Substitutions in a nanobody against an archaeal DUF3006 protein

The target was a DUF3006 domain-containing protein from a Nitrososphaerota archaeon.

Target sequence, possibly one domain of the protein: MLVKIQEIIADKVKVVELDIDNYGSVIPLRELELRLPEDDSVIKVLSSCEYAAIFTESDTNESGKTIILANSVSLDELNEEKKRAIDRMNKK

Starting nanobody, numbered sequentially along its chain: EVQLVESGGGLVQAGGSLRLSCAASGSISRILIMGWYRQAPGKQRVVVASINSEGYTLYSNSVKGRFTISRDNAKNTVYLQMNSLKPEDTAVYYCWLFTLLLQRYWGQGTQVTVSS

Here is the predicted structure of the unmutated complex.
């Protein structure tokens, strides 16, 4: 899921789940509190960015779940990639 | 359309090694996360290893120290080096990826069988 990082406290992170519309507008969906794994790799990613793509230990992203992997996200890159995807459809 | 092609599975004796590969092809947006899940008979599909675009990795405790995940971003390919294989590693191994556009794709799976 795509999230905005709100706060990291101990072994937990507060996030807002986001959607992005076709015009690049950010749509907040809900607040979640997720657990950080013992490995520092996730906290290093989340500490360095405002927006991230995250996965939890299950297919359902609910409060109390442990994050298994994260990647930083630039909203500008996301919007550029949406544009490229649309342009690829039109150039075919 | 996006296609994931897994290879490298097979039958191996305990203590042996295998290297799995998974190449993504087609009209793919930027890939953020690639990884491997496995499913043993009668069990739920569980994470084995994952790697993000920044090189951070995560391993399940059962494979730490034995398996190594890596990726080649130029080829949109993820690898799983599996060493010191045990019979409990017997499963169908699925590669998966997640894109910047929030799309998740799964491979069809490759069988790994470890005999004692």
């Amino acid at each position: 899921m795509l999230v905005k990082i709100q706060e990291i406290i101990a072994d937990k992170v507060k996030v807002v789940e986001l959607d992005i519309d076709n015009y690049g507008s950010v749509i907040p969906l809900r607040e979640l509190e997720l657990r950080l794994p013992e490995d520092d790799s996730v906290i290093k990613v989340l500490s360095s960015c405002e927006y991230a793509a995250i996965f939890t230990e299950s297919d359902t992203n609910e409060s109390g779940k442990t994050i298994i992997l994260a990647n930083s996200v630039s909203l500008d890159e996301l919007n550029e990639e949406k544009k490229r995807a649309i342009d690829r459809m039109n150039k075919k | 359309e996006v296609q994931l092609v897994e290879s490298g599975g097979g039958l191996v004796q305990a203590g042996g090694s295998l290297r799995l590969s998974c190449a993504a092809s087609g009209s793919i947006s930027r890939i953020l996360i690639m990884g491997w899940y496995r499913q043993a008979p009668g069990k739920q599909r569980v994470v084995v290893a994952s790697i993000n675009s920044e090189g951070y990795t995560l391993y399940s405790n059962s494979v730490k120290g034995r398996f190594t995940i890596s990726r080649d971003n130029a080829k949109n390919t993820v690898y799983l080096q599996m060493n010191s294989l045990k019979p409990e590693d017997t499963a169908v191994y699925y590669c998966w990826l997640f894109t910047l556009l929030l799309q998740r794709y799964w491979g069809q799976g490759t069988q790994v069988t470890v005999s004692s």

Every structure and every effect on binding described here was computed, and none was measured.

We begin with S29R, I51V and N52E, made together in the binder. S29 in CDR1 lay against target E81. In CDR2, I51 had no steady contact, while N52 rested on target N71 and hydrogen-bonded to the backbone of A70. As a result of these substitutions, predicted affinity fell sharply. The variant had no reliable pose, so there were no new contacts to read. A longer, charged side chain at 52 may have spoiled the backbone bond, but the three changes could not be separated.

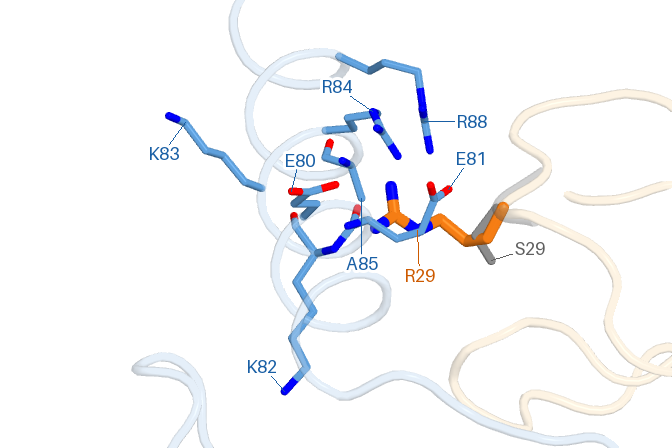
S29R near target E81, R84 and R88, with the variant laid onto the earlier pose, the old side chain gray, the new one orange and target residues blue. Only one of the repeated predictions is pictured each time, with dashes for its possible hydrogen bonds; the text goes by what most predictions agree on, which may be fewer bonds.

Round two tried L101W in CDR3, where the leucine sat against E81 and K82 on a target helix. This variant was predicted to be a far weaker binder than the current lead, still the starting design. It could not be placed with confidence, perhaps because tryptophan's broad, rigid rings did not fit where leucine had.

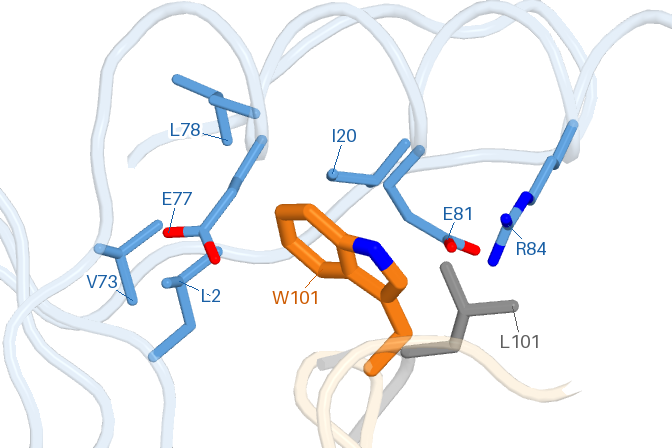
L101W with target residues including E77, L78 and E81.

Next came S50R and L102Y. S50 in CDR2 touched target L69, and L102 in CDR3 grazed target L2. With this pair, the binder was expected to bind much less tightly. No dependable pose emerged. Arginine would have brought a charge up against a greasy leucine, although the larger ring at 102 could also have been responsible.

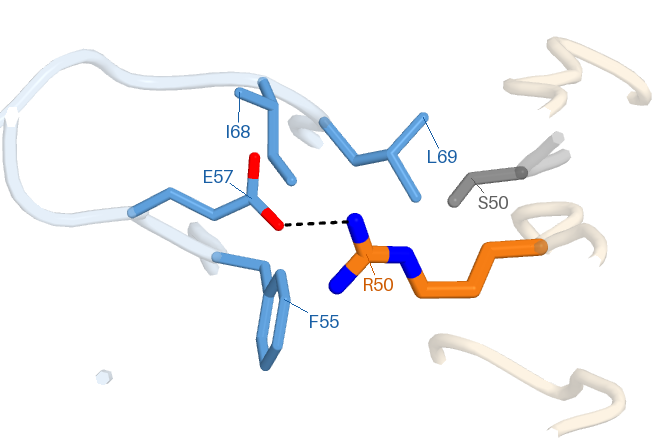
S50R with target F55, E57, I68 and L69.

Round four combined E54N, L58F and F98Y. In CDR2, E54 hydrogen-bonded to target S72 and L58 leaned on target I68, while F98 in CDR3 covered target A53 and F55. Predicted affinity increased, and this variant became the current lead. N54 gave up the hydrogen bond and only brushed target N71, while F58 and Y98 kept their predecessors' partners. A broader surface against I68 may have helped, but this round could not assign the credit.

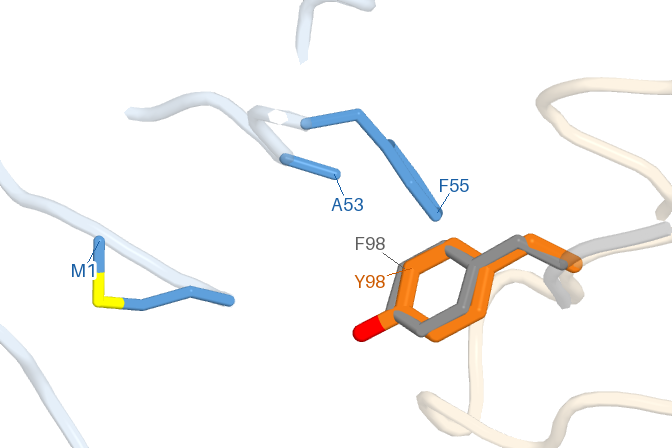
F98Y with target M1, A53 and F55.

Then came T57I, at a CDR2 threonine that only skimmed target S41 and L69. The T57I variant was predicted to be far weaker than the current lead, and its placement was uncertain. Such light contacts did not explain so large a loss. Possibly the loop had no room for a bigger, wholly nonpolar side chain.

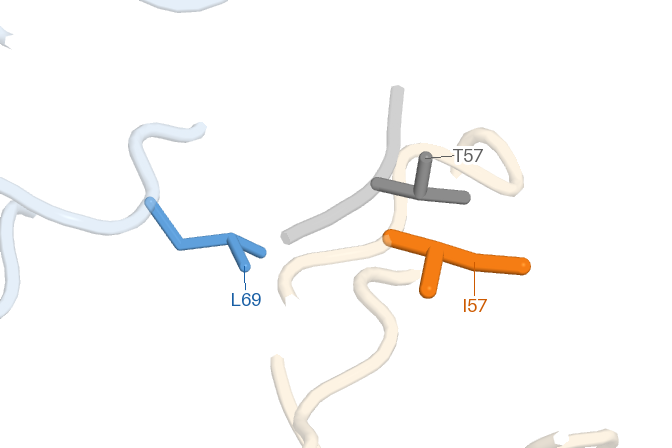
T57I beside target L69.

Round six brought I51T, N52D and Y98A. The binder's I51 grazed target L69, N52 lay on L69 and N71 while bonding to the A70 backbone, and Y98 covered A53 and F55. With these substitutions, much looser binding was expected. No convincing complex formed in the prediction. Aspartate lacks asparagine's hydrogen-bond donor, and alanine removes an entire ring, so there was more than one plausible cause.

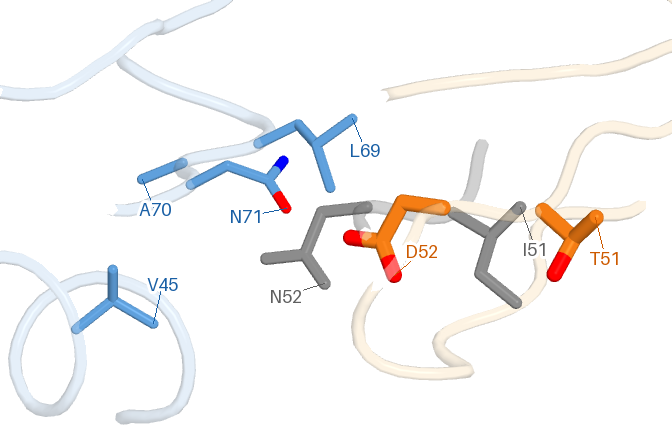
N52D and I51T with target V45, L69, A70 and N71.

Round seven made the single substitution S50M. In the current lead, this serine made only faint contact with target L69. As a result, computed affinity rose greatly, and M50 was carried forward. The methionine reached target F55, I68 and L69. These form a hydrophobic patch on the target's strands, and the likely explanation was that a flexible, nonpolar side chain filled space that serine had left open.

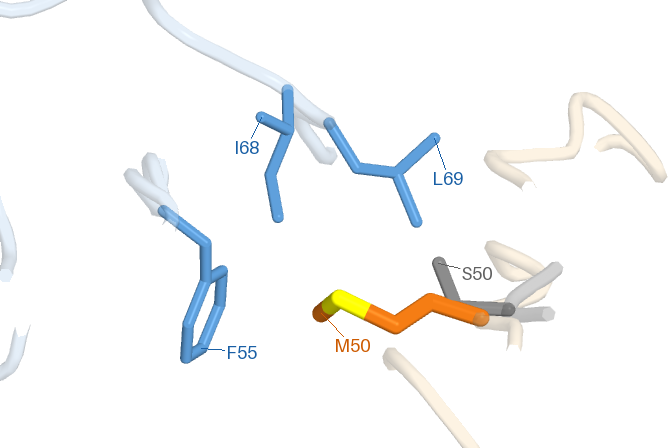
S50M with target F55, I68 and L69.

The next pair was L32Q and R104K. L32 in CDR1 rested on target N71, and R104 in CDR3 just reached target F55. This variant was predicted to be a much weaker binder than the current lead, with no trustworthy pose. Since lysine kept the charge at a marginal contact, the polar replacement for L32 seemed the likelier cause, though it was not tested alone.

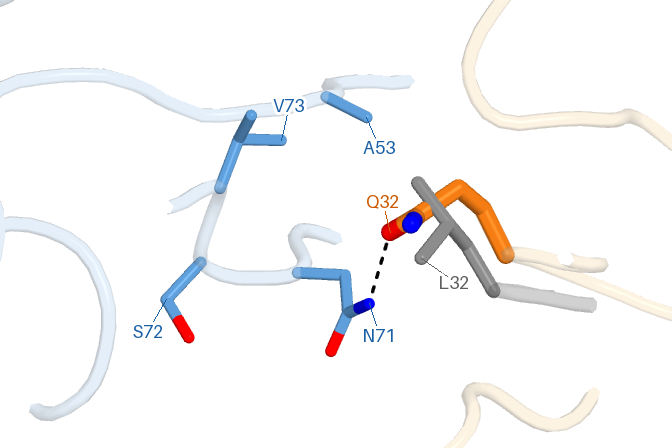
L32Q with target A53, N71, S72 and V73.

Round nine stayed in CDR1 with L32W and I33Y. L32 lay on target N71, and its neighbor I33 spanned target F55, L69 and N71. With both substitutions, the binder was expected to bind far less tightly. Its position on the target was unresolved. Two large aromatics side by side may have crowded a surface that the smaller aliphatic residues already fitted.

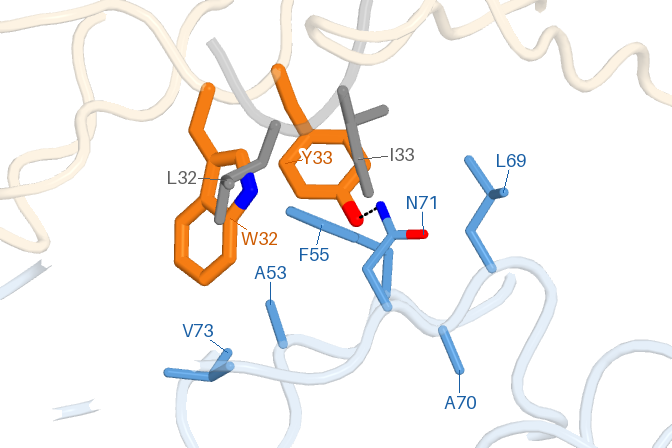
I33Y and L32W with target residues including F55, L69 and N71.

We turn to F58H, where the binder's phenylalanine touched target E57 and I68. Predicted affinity held about level, and the current lead kept F58. Histidine stayed on I68 but no longer reached E57. That suggested that a flat ring against I68 was enough, even a more polar one.

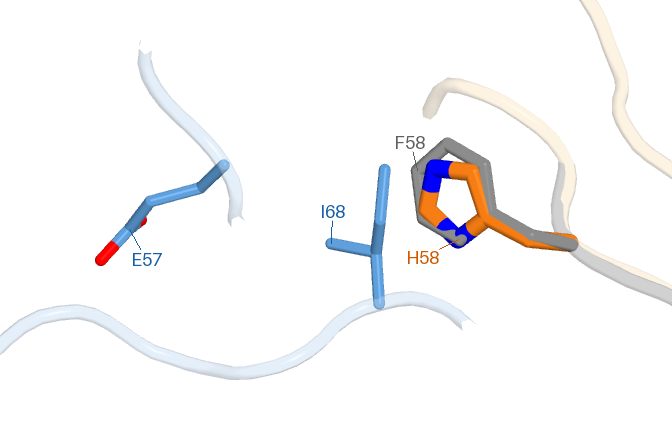
F58H with target E57 and I68.

Round eleven combined F58H with Y98R and L102A. Beforehand, F58 touched target E57 and I68, Y98 lay on target F55, and L102 met target L2. The triple variant was predicted to be far weaker than the current lead and had no credible pose. Because F58H alone had made little difference, suspicion fell on the CDR3 changes, which put a charge beside F55 and trimmed away a hydrophobic contact.

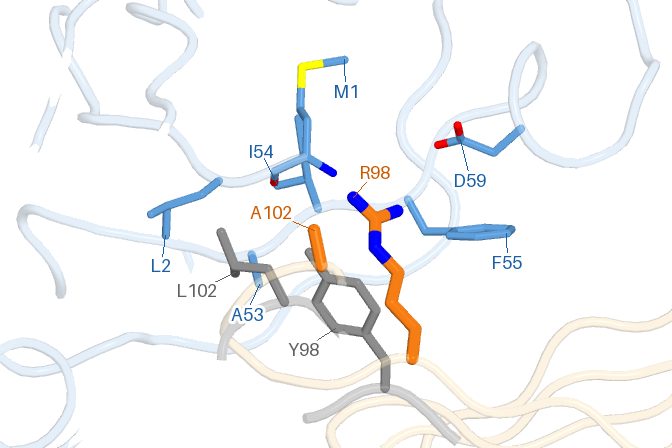
Y98R and L102A with target residues including L2, A53 and F55.

Round twelve tried S29N, at the CDR1 serine resting on target E81. With S29N, the binder was expected to bind about as tightly, and the substitution was not kept. Asparagine preserved the contact and added a hydrogen bond to E81. A bond at an exposed edge competes with water, which may be why it brought no clear gain.

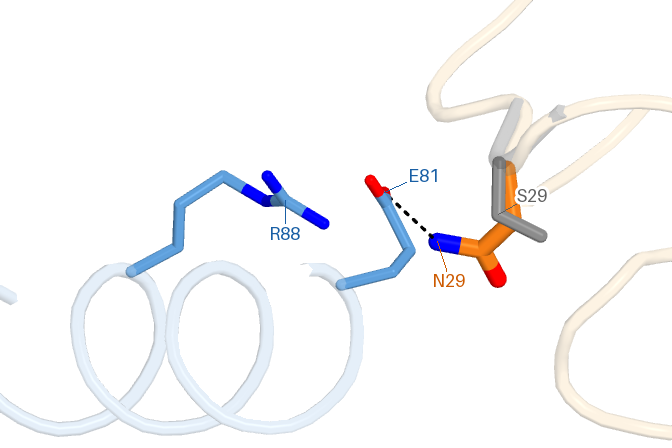
S29N with target E81 and R88.

Next were S29Y, I33P and Y56L. S29 touched target E81, I33 spanned target F55, L69 and N71, and Y56 in CDR2 lay along target S41, K44 and V45. As a result of these substitutions, predicted affinity decreased. Y29 extended its reach to target A85 and R88, but P33 retained only F55, and L56 exchanged K44 and V45 for L69 while keeping S41. The losses at 33 and 56 may have outweighed anything gained at the edge.

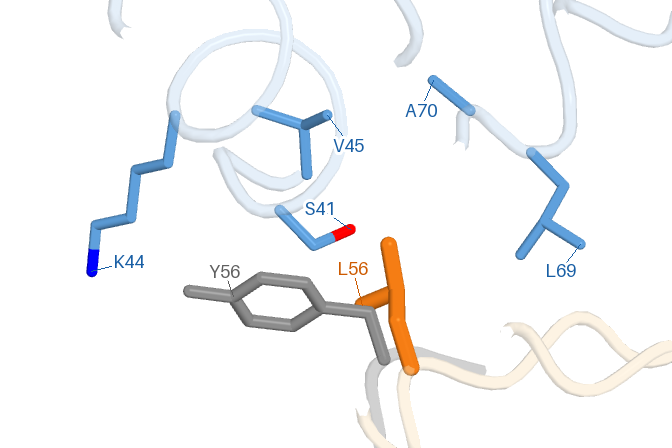
Y56L with target S41, K44, V45, L69 and A70.

Round fourteen changed only the binder's tyrosine on target F55, with Y98E. This variant was predicted to be a far weaker binder than the current lead. Glutamate left F55 and merely brushed target M1. Elsewhere, the binder's F58 picked up target L69, but I33 lost N71, M50 lost I68, and N52 lost L69. Trading a ring for a charge on this hydrophobic surface apparently unsettled the wider interface, in keeping with the earlier variants that lacked a ring at 98.

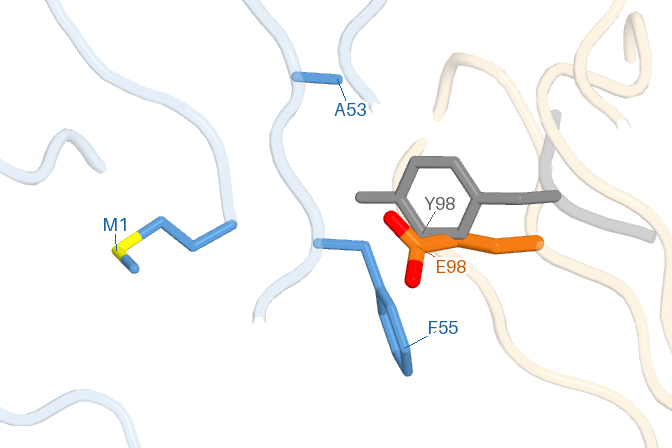
Y98E with target M1, A53 and F55.

Then came F58M and L100P. F58 touched target E57 and I68, and L100 in CDR3 sat against helical target residues E77, L78 and E81. With this pair, the binder was expected to bind much less tightly. M58 kept only I68 and P100 only E81, while the binder's S29 traded its packing on E81 for a hydrogen bond. Losing the ring at 58, constraining CDR3 with proline, or both could have accounted for the drop.

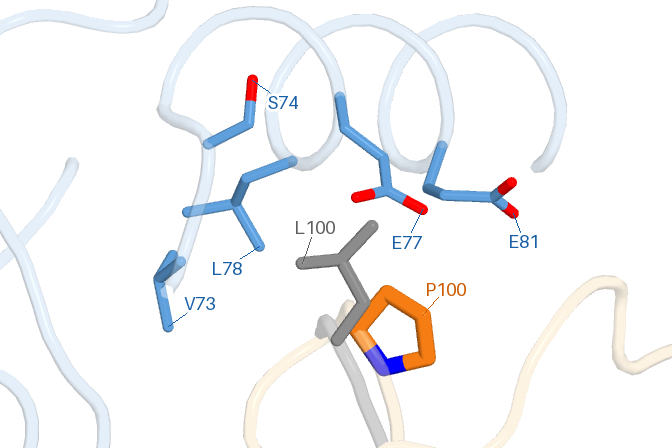
L100P with target V73, S74, E77, L78 and E81.

Round sixteen tried F58L, returning the binder residue on target E57 and I68 to its starting identity. Predicted affinity dropped steeply. Leucine still touched I68 and lost E57, but so had histidine, at little cost. The distinction therefore seemed to be the flat ring, which suggested that L58F had contributed to the gain in round four.

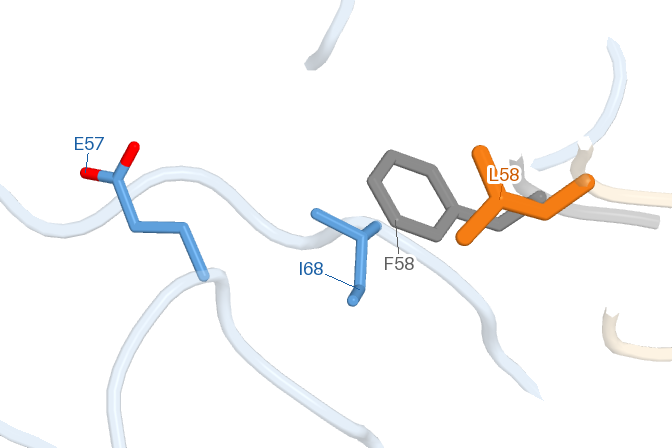
F58L with target E57 and I68.

Round seventeen paired M50L with T57S. M50 contacted target F55, I68 and L69, whereas T57 skimmed target S41 and L69. The variant was predicted to be about equal to the current lead, which stayed as it was. L50 touched I68 and L69 only lightly, and S57 grazed L69. The thinner contacts did not explain the even result, but a medium-sized nonpolar residue at 50 and a small polar one at 57 appeared sufficient.

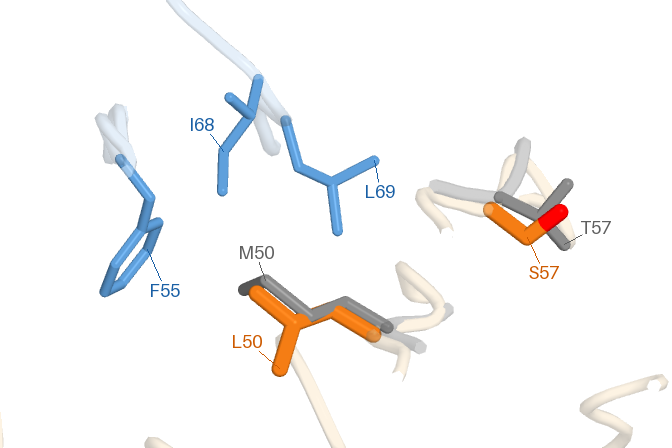
M50L and T57S with target F55, I68 and L69.

Next was S53D in CDR2, where the serine hydrogen-bonded to target N71 through both backbone and side chain. With S53D, far looser binding was expected. Aspartate still bonded to N71, but the backbone bond disappeared, and the binder's I33 and M50 lost target N71 and L69, respectively. The larger, charged residue probably nudged the loop out of its close fit.

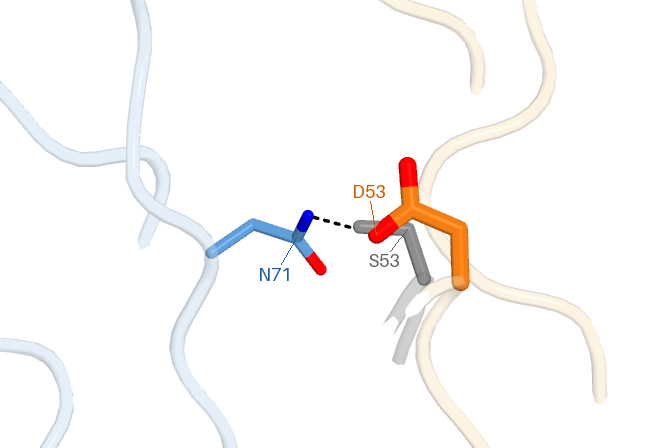
S53D beside target N71.

Round nineteen made L100V and R104N in CDR3. L100 sat against target E77, L78 and E81, and R104 had only a glancing contact with target F55. As a result, predicted affinity increased, and both substitutions were kept. V100 stayed on E77 and E81 without reaching L78, N104 made no steady contact, and the binder's S29 gained a hydrogen bond to E81. The smaller valine may have let the binder settle against the helix, but neither change was isolated.

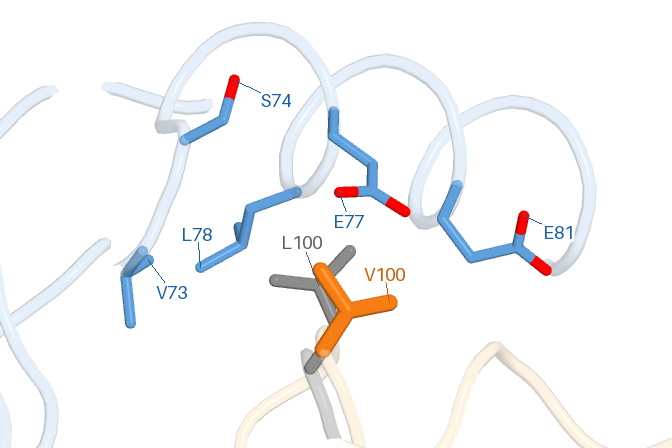
L100V with target V73, S74, E77, L78 and E81.

That variant was the best overall. It carried S50M, E54N, L58F, F98Y, L100V and R104N, had a confidently modelled interface, and was predicted to bind far more tightly than the starting design.

Final sequence: EVQLVESGGGLVQAGGSLRLSCAASGSISRILIMGWYRQAPGKQRVVVAMINSNGYTFYSNSVKGRFTISRDNAKNTVYLQMNSLKPEDTAVYYCWLYTVLLQNYWGQGTQVTVSS

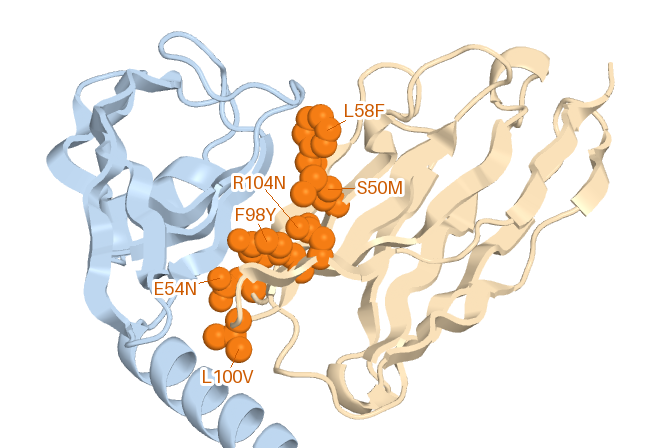
The final complex, with the target pale blue, the binder pale orange and side chains that differ from the start as orange spheres.

So what did this target want from a binder? The predictions favored covering its hydrophobic patch at F55, I68 and L69. On the binder, that meant a medium-sized nonpolar residue such as methionine at 50, a flat ring at 58 and an aromatic at 98, supported by I33 and W96. Beside the patch, they favored keeping the binder's N52 and S53 for hydrogen bonds to the target's A70 backbone and N71, with L32 alongside and a small polar residue at 57.

Farther out, the favored design laid Y56 on target S41, K44 and V45, paired R30 with target E77 in a salt bridge, and set the modest aliphatic side chains of V100, L101 and L102 against the target's E77 to K82 stretch. The predictions argued most clearly against acids at binder positions 53 and 98, leucine at 58, isoleucine at 57 and tryptophan at 101. Charges at 50 or 52, large aromatics at 32 and 33, and prolines at 33 or 100 also looked unfavorable, though each was tried only alongside other substitutions.